# Reshaping a minibinder for a VapC toxin

The target was a VapC family toxin from a type II toxin-antitoxin system in an unclassified Limnothrix. Its site was mostly helical, with methionine, alanine, leucine and phenylalanine side chains alongside serines, glutamines and charged residues.

Target sequence: MNRPVLLDTGPLVAVMNRRDQFHSWAQQEMAMLQPPLLTCEAILVEAWFLLGRVPNGRSSLLRFLNQSELRIGIQFAQEKDRLLELMQRYSSVPMSVADACLVRLSEKFPTGVVLTLDSDFLVYRRFDREPIPTIMPPPC

Starting minibinder, 76 residues long: LARRNVFAAFVLYQSAEGDGLTPDEVRIADKRTDRDLREIARYFARQAAEDPKAARAARNVRQYLRERRRSGRSRD

All structures and binding outcomes here were computed, not measured. Replacements always refer to the binder, and the starting design served as the first running best.

## Phe10Tyr/Gln47His

Here's my read on Phe10Tyr/Gln47His: probably a loss in predicted affinity. In binder helix 1, Phe10 had rested against target Met16 and Phe64, while Gln47 in helix 3 had hydrogen-bonded to target Arg63. The variant could not be placed reliably. A hydroxyl may have suited the greasy patch poorly, or histidine may have missed the arginine.

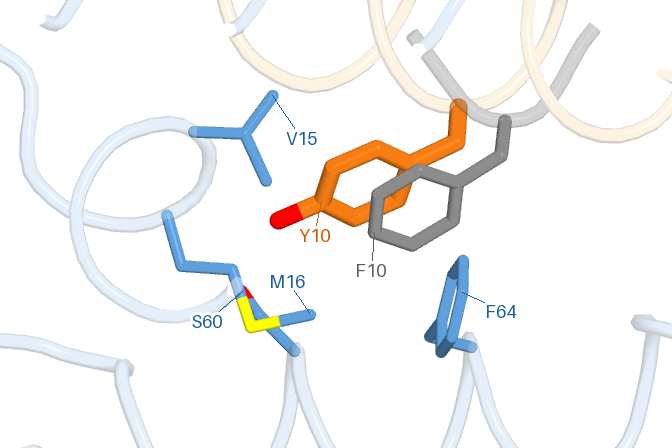
Phe10Tyr near target Met16 and Phe64, with the old side chain gray, the new one orange and target residues blue. These views use one predicted model apiece and draw its polar contacts as dashes; the discussion ignores those that don't recur across predictions.

## Phe10Ser/Asp24Gln

The Phe10Ser/Asp24Gln mutant was predicted to bind less avidly than the running best. Serine removed the ring beside target Met16 and Phe64, and glutamine replaced a helix 2 aspartate that had hydrogen-bonded to target Ser24 and Gln28. With the new pose uncertain, either could have been responsible.

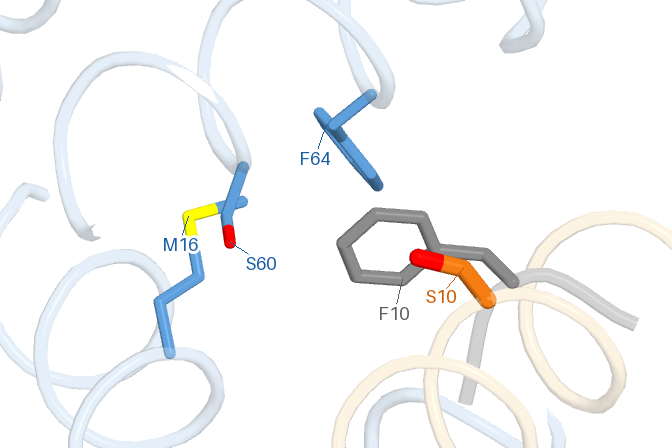
Phe10Ser beside target Met16, Ser60 and Phe64.

## Val11Gln

Val11Gln likely made a poorer binder than the running best, as modelled. Valine in helix 1 had nestled against target Gln27, Met30 and Ala31. No dependable pose emerged, but a longer, polar side chain plausibly fitted this largely nonpolar spot less well.

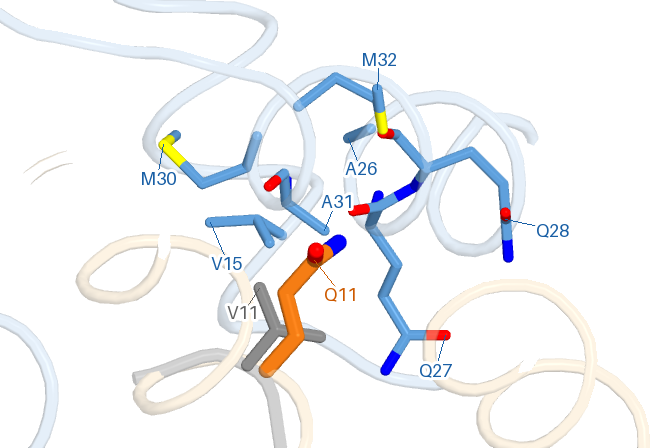
Val11Gln overlaid on the earlier pose, near target Gln27, Met30 and Ala31.

## Ile28Tyr

My read on Ile28Tyr was a probable drop in computed affinity. Isoleucine in helix 2 had lain against target Gln27, Gln28 and Ala31. Tyrosine may have been too bulky there, though the variant's placement was unresolved.

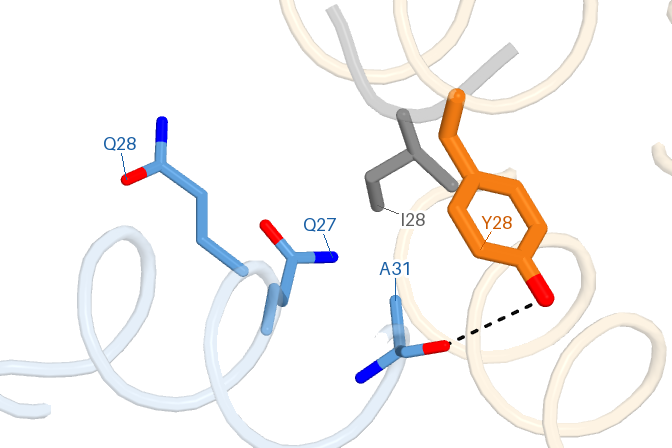
Ile28Tyr beside target Gln27, Gln28 and Ala31.

## Phe7Ser/Phe10Tyr

The Phe7Ser/Phe10Tyr mutant was expected to hold the target less tightly than the running best. Phe7 in helix 1 had covered a broad target patch including Met30, Leu33, Leu37 and Phe64, which serine could hardly span. The pose was unclear, however, and Phe10Tyr had already appeared in a losing variant, so serine could not take the blame alone.

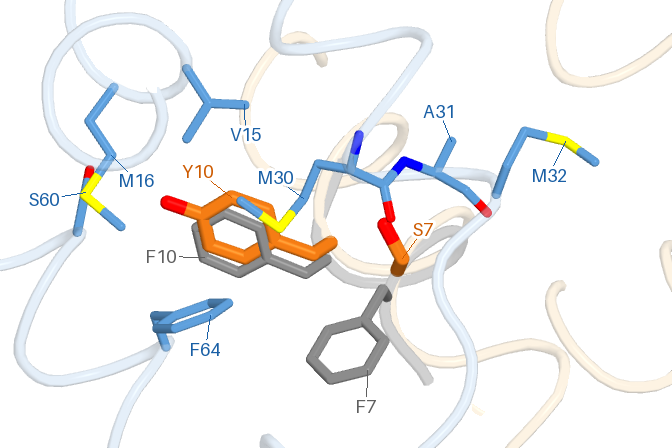
Phe7Ser/Phe10Tyr overlaid on the earlier pose, near target Met16, Met30 and Phe64.

## Val11Tyr/Tyr43Phe

With Val11Tyr/Tyr43Phe, the prediction was a poorer binder than the running best. A large ring replaced the compact valine facing target Met30 and Ala31, and helix 3 lost the hydroxyl of Tyr43, a hydrogen-bond partner of target Gln67. Crowding and a lost bond were both plausible, with no trustworthy structure to check.

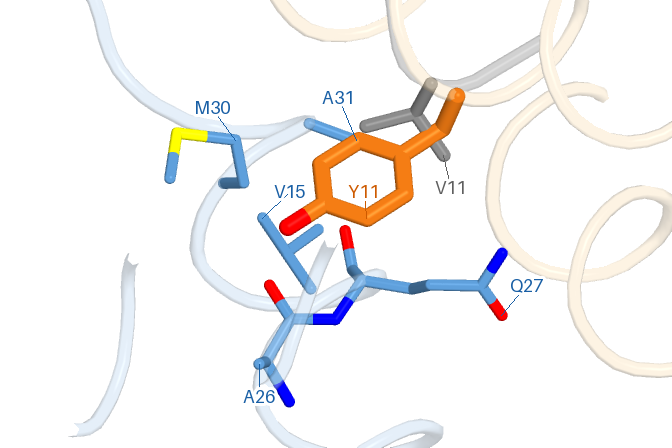
Val11Tyr overlaid on the earlier pose, near target Gln27, Met30 and Ala31.

## Ile28Met/Lys31Glu

I read Ile28Met/Lys31Glu as a likely loss in predicted affinity. In helix 2, flexible methionine replaced the branched isoleucine against target Ala31, and the charge flipped at binder Lys31, which had only grazed target Gln28 and Met32. Looser packing was one possibility, but the model settled on no clear arrangement.

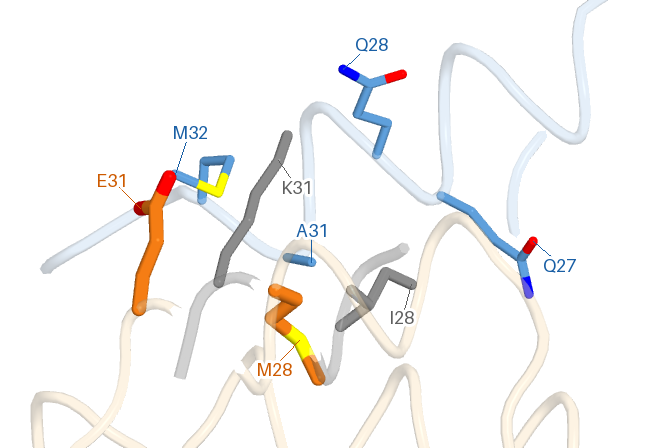
Ile28Met/Lys31Glu beside target Gln27, Gln28, Ala31 and Met32.

## Val11Asn/Lys31Phe

The Val11Asn/Lys31Phe mutant was modelled as binding less avidly than the running best. Its contacts could not be assigned. Binder Lys31 had been peripheral, so suspicion fell on putting an amide in valine's place beside target Met30, echoing Val11Gln, although the pair was not separated.

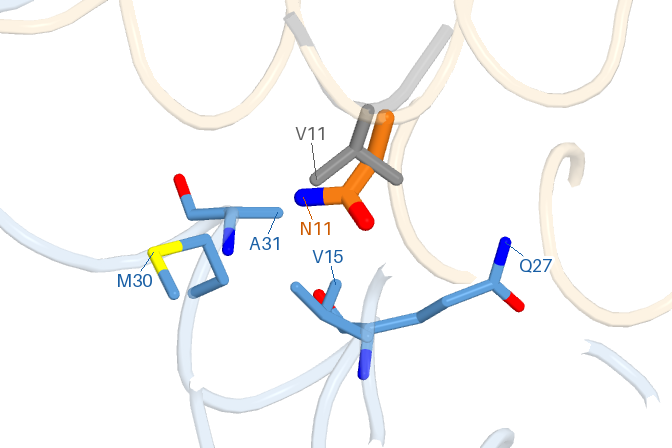
Val11Asn overlaid on the earlier pose, near target Val15, Met30 and Ala31.

## Arg3Trp/Phe10Gln

Arg3Trp/Phe10Gln gave a binder predicted to be weaker than the running best. In helix 1, Arg3 had leaned on target Pro35, and Phe10 on target Met16 and Phe64. The variant lacked a convincing pose. Every replacement of Phe10 had added polarity and fared worse, though always with a second change.

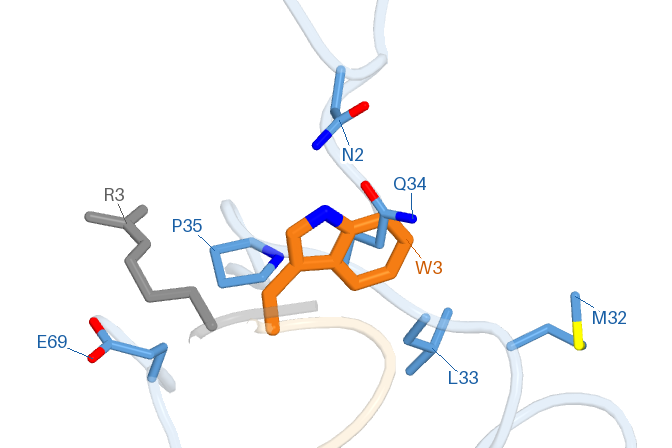
Arg3Trp overlaid on the earlier pose, near target Gln34, Pro35 and Glu69.

## Phe7Asn/Tyr13Trp

Here's my read on Phe7Asn/Tyr13Trp: probably a large gain in predicted affinity. Asparagine gave up the ring's broad coverage but stayed against target Leu33 and hydrogen-bonded to its backbone. Further along helix 1, tryptophan lay against target Arg63 as tyrosine had, perhaps offering the cation a wider aromatic face.

Binder Phe10 also gained contact with target Ser60 and Arg63, and binder Gln14 bonded to the backbone of target Met16. Neither replacement could be credited alone, and both were carried forward in the new running best.

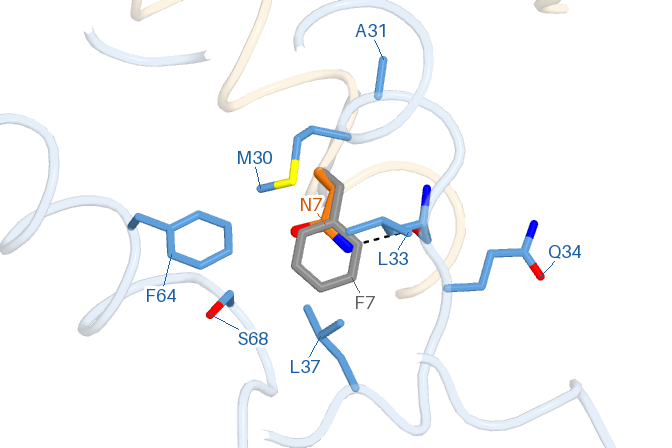
Phe7Asn beside target Met30, Leu33 and Phe64.

## Asn7Trp/Val11Thr

The Asn7Trp/Val11Thr mutant was expected to bind far less avidly than the running best. It removed the amide bonded to target Leu33 and introduced a hydroxyl where valine had met target Met30 and Ala31. Either might have unseated helix 1, but no reliable pose showed how.

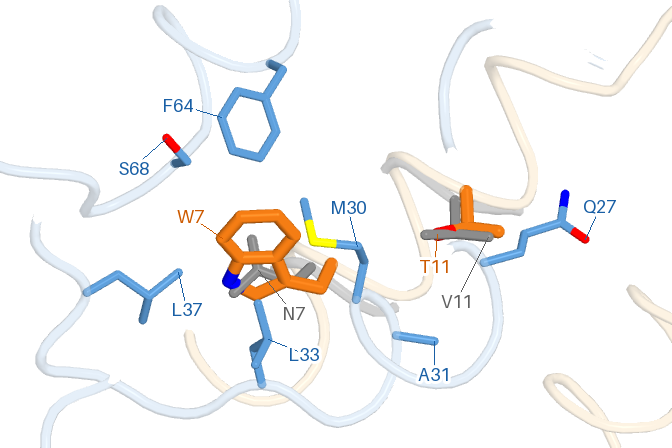
Asn7Trp/Val11Thr beside target Met30, Ala31 and Leu33.

## Arg32Phe

Arg32Phe likely made a far better binder than the running best, by prediction. This loop position traded a hydrogen bond to the backbone of target Ala31 for contact with target Met32. Aromatic rings pair well with methionine, which may explain the gain.

Elsewhere, binder Gln14 switched its hydrogen bonding from target Met16 to Val15 and Gln27, and binder Val6 gained a backbone bond to target Gln67. Binder Asn7 lost its packing against target Leu33, and binder Glu17 its salt bridge to target Arg18. Arg32Phe was kept.

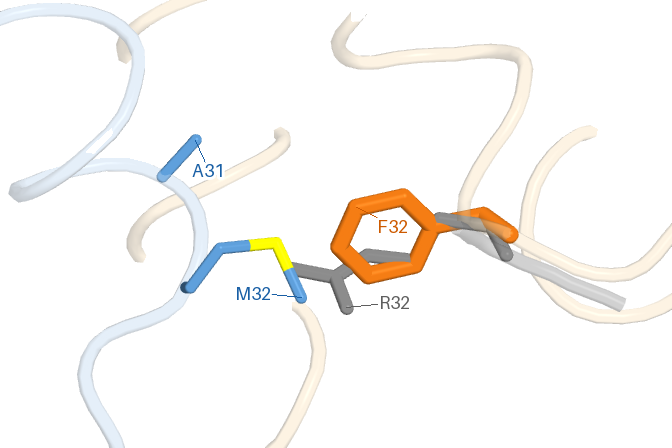
Arg32Phe beside target Ala31 and Met32.

## Glu25Ser/Lys53Arg

My read on Glu25Ser/Lys53Arg was probably no real difference in computed affinity. Glu25 in helix 2 had only brushed target Arg18 and Gln27, as Lys53 in helix 4 had target Asn56. Neither new residue held a lasting contact, and gains and losses elsewhere apparently balanced. The pair was not kept.

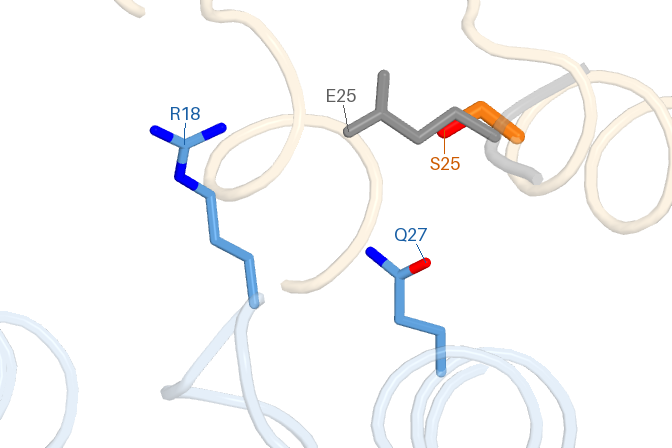
Glu25Ser near target Arg18 and Gln27.

## Gln14Asp/Gln63Glu

The Gln14Asp/Gln63Glu mutant was predicted to bind more avidly than the running best. Gln14 in helix 1 had hydrogen-bonded with target Val15, Arg18 and Gln27, whereas the shorter aspartate bonded to target Ser60. Binder Glu17 regained its salt bridge to target Arg18, and binder Arg27 bonded to target Ser24. Against that, binder Lys31 lost a bond to target Gln28, and binder Lys53 approached the similarly charged target Arg18.

Binder position 63, in helix 4, had no stable contact before or after, though added negative charge might have suited a site bearing arginines. Both replacements joined the running best.

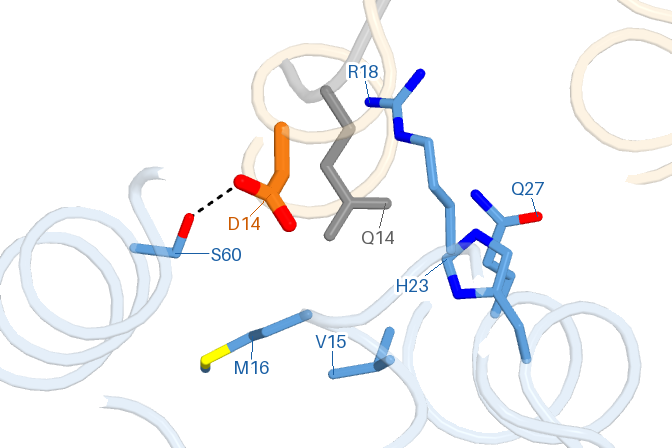
Gln14Asp among target Val15, Arg18, Gln27 and Ser60.

## Asp14Asn/Phe32Tyr

With Asp14Asn/Phe32Tyr, the prediction was a far poorer binder than the running best. Asparagine lost the bond to target Ser60 and merely skimmed target Val15, His23 and Gln27. Binder Phe10 also left target Ser60, and binder Asp51 lost its salt bridge to target Arg63. Tyrosine stayed against target Met32 and added a bond to the backbone of target Ala31, so the missing carboxylate seemed the likelier cause, though it was not isolated.

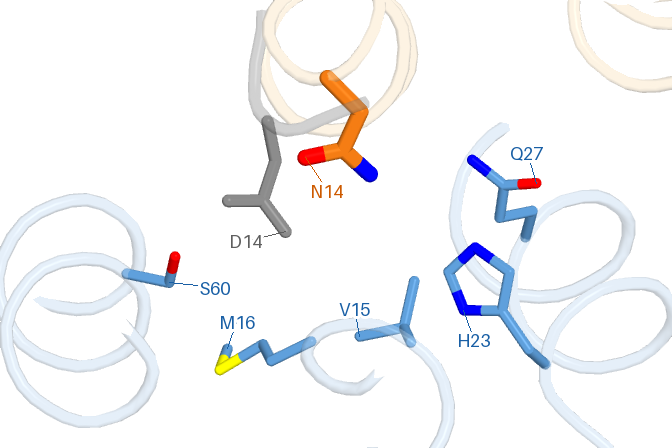
Asp14Asn among target Val15, His23, Gln27 and Ser60.

## Arg3Lys

I read Arg3Lys as probably no real change in predicted affinity. Arginine had touched target Pro35 and formed a salt bridge with target Glu69, while lysine kept only packing against Glu69. That bridge apparently contributed little, and arginine stayed.

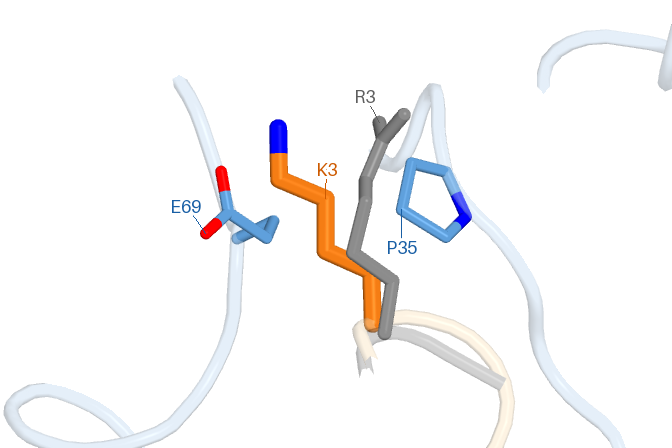
Arg3Lys beside target Pro35 and Glu69.

## What this target wants

The overall best was Phe7Asn/Tyr13Trp/Gln14Asp/Arg32Phe/Gln63Glu, which had a confidently modelled interface and was predicted to bind far better than the start.

Final sequence: LARRNVNAAFVLWDSAEGDGLTPDEVRIADKFTDRDLREIARYFARQAAEDPKAARAARNVREYLRERRRSGRSRD

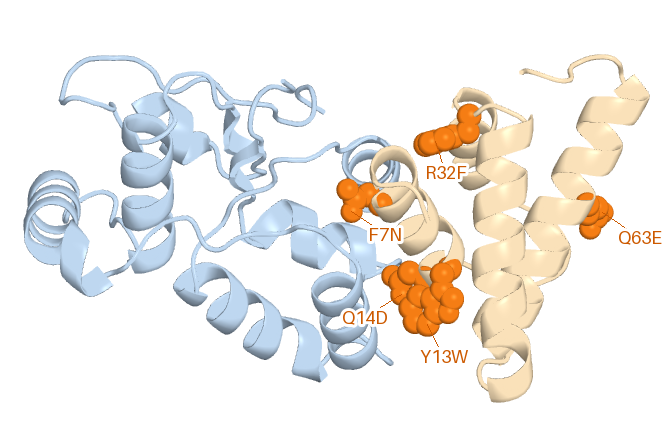
The whole final complex, with the target pale blue, the binder pale orange and side chains that differ from the start as orange spheres.

Binder helix 1 carried much of the interface. The predictions favored phenylalanine at position 10 against target Met16 and Phe64, and compact, nonpolar valine at 11 against target Met30 and Ala31. They also favored, within paired replacements, asparagine at 7 for the backbone of target Leu33, tryptophan at 13 against target Arg63, and aspartate at 14 for target Ser60.

Beyond that helix, they favored isoleucine at binder position 28 and phenylalanine at 32, beside target Ala31 and Met32 respectively. Binder Asp24, Tyr43, Gln47 and Asp51 supplied polar contacts that were never tested singly, while position 3 accepted arginine or lysine.

The clearest things to avoid were glutamine at binder position 11 and tyrosine at 28. More tentatively, the predictions argued against added polarity at 10, other polar or bulky residues at 11, serine or tryptophan at 7, and a neutral amide at 14.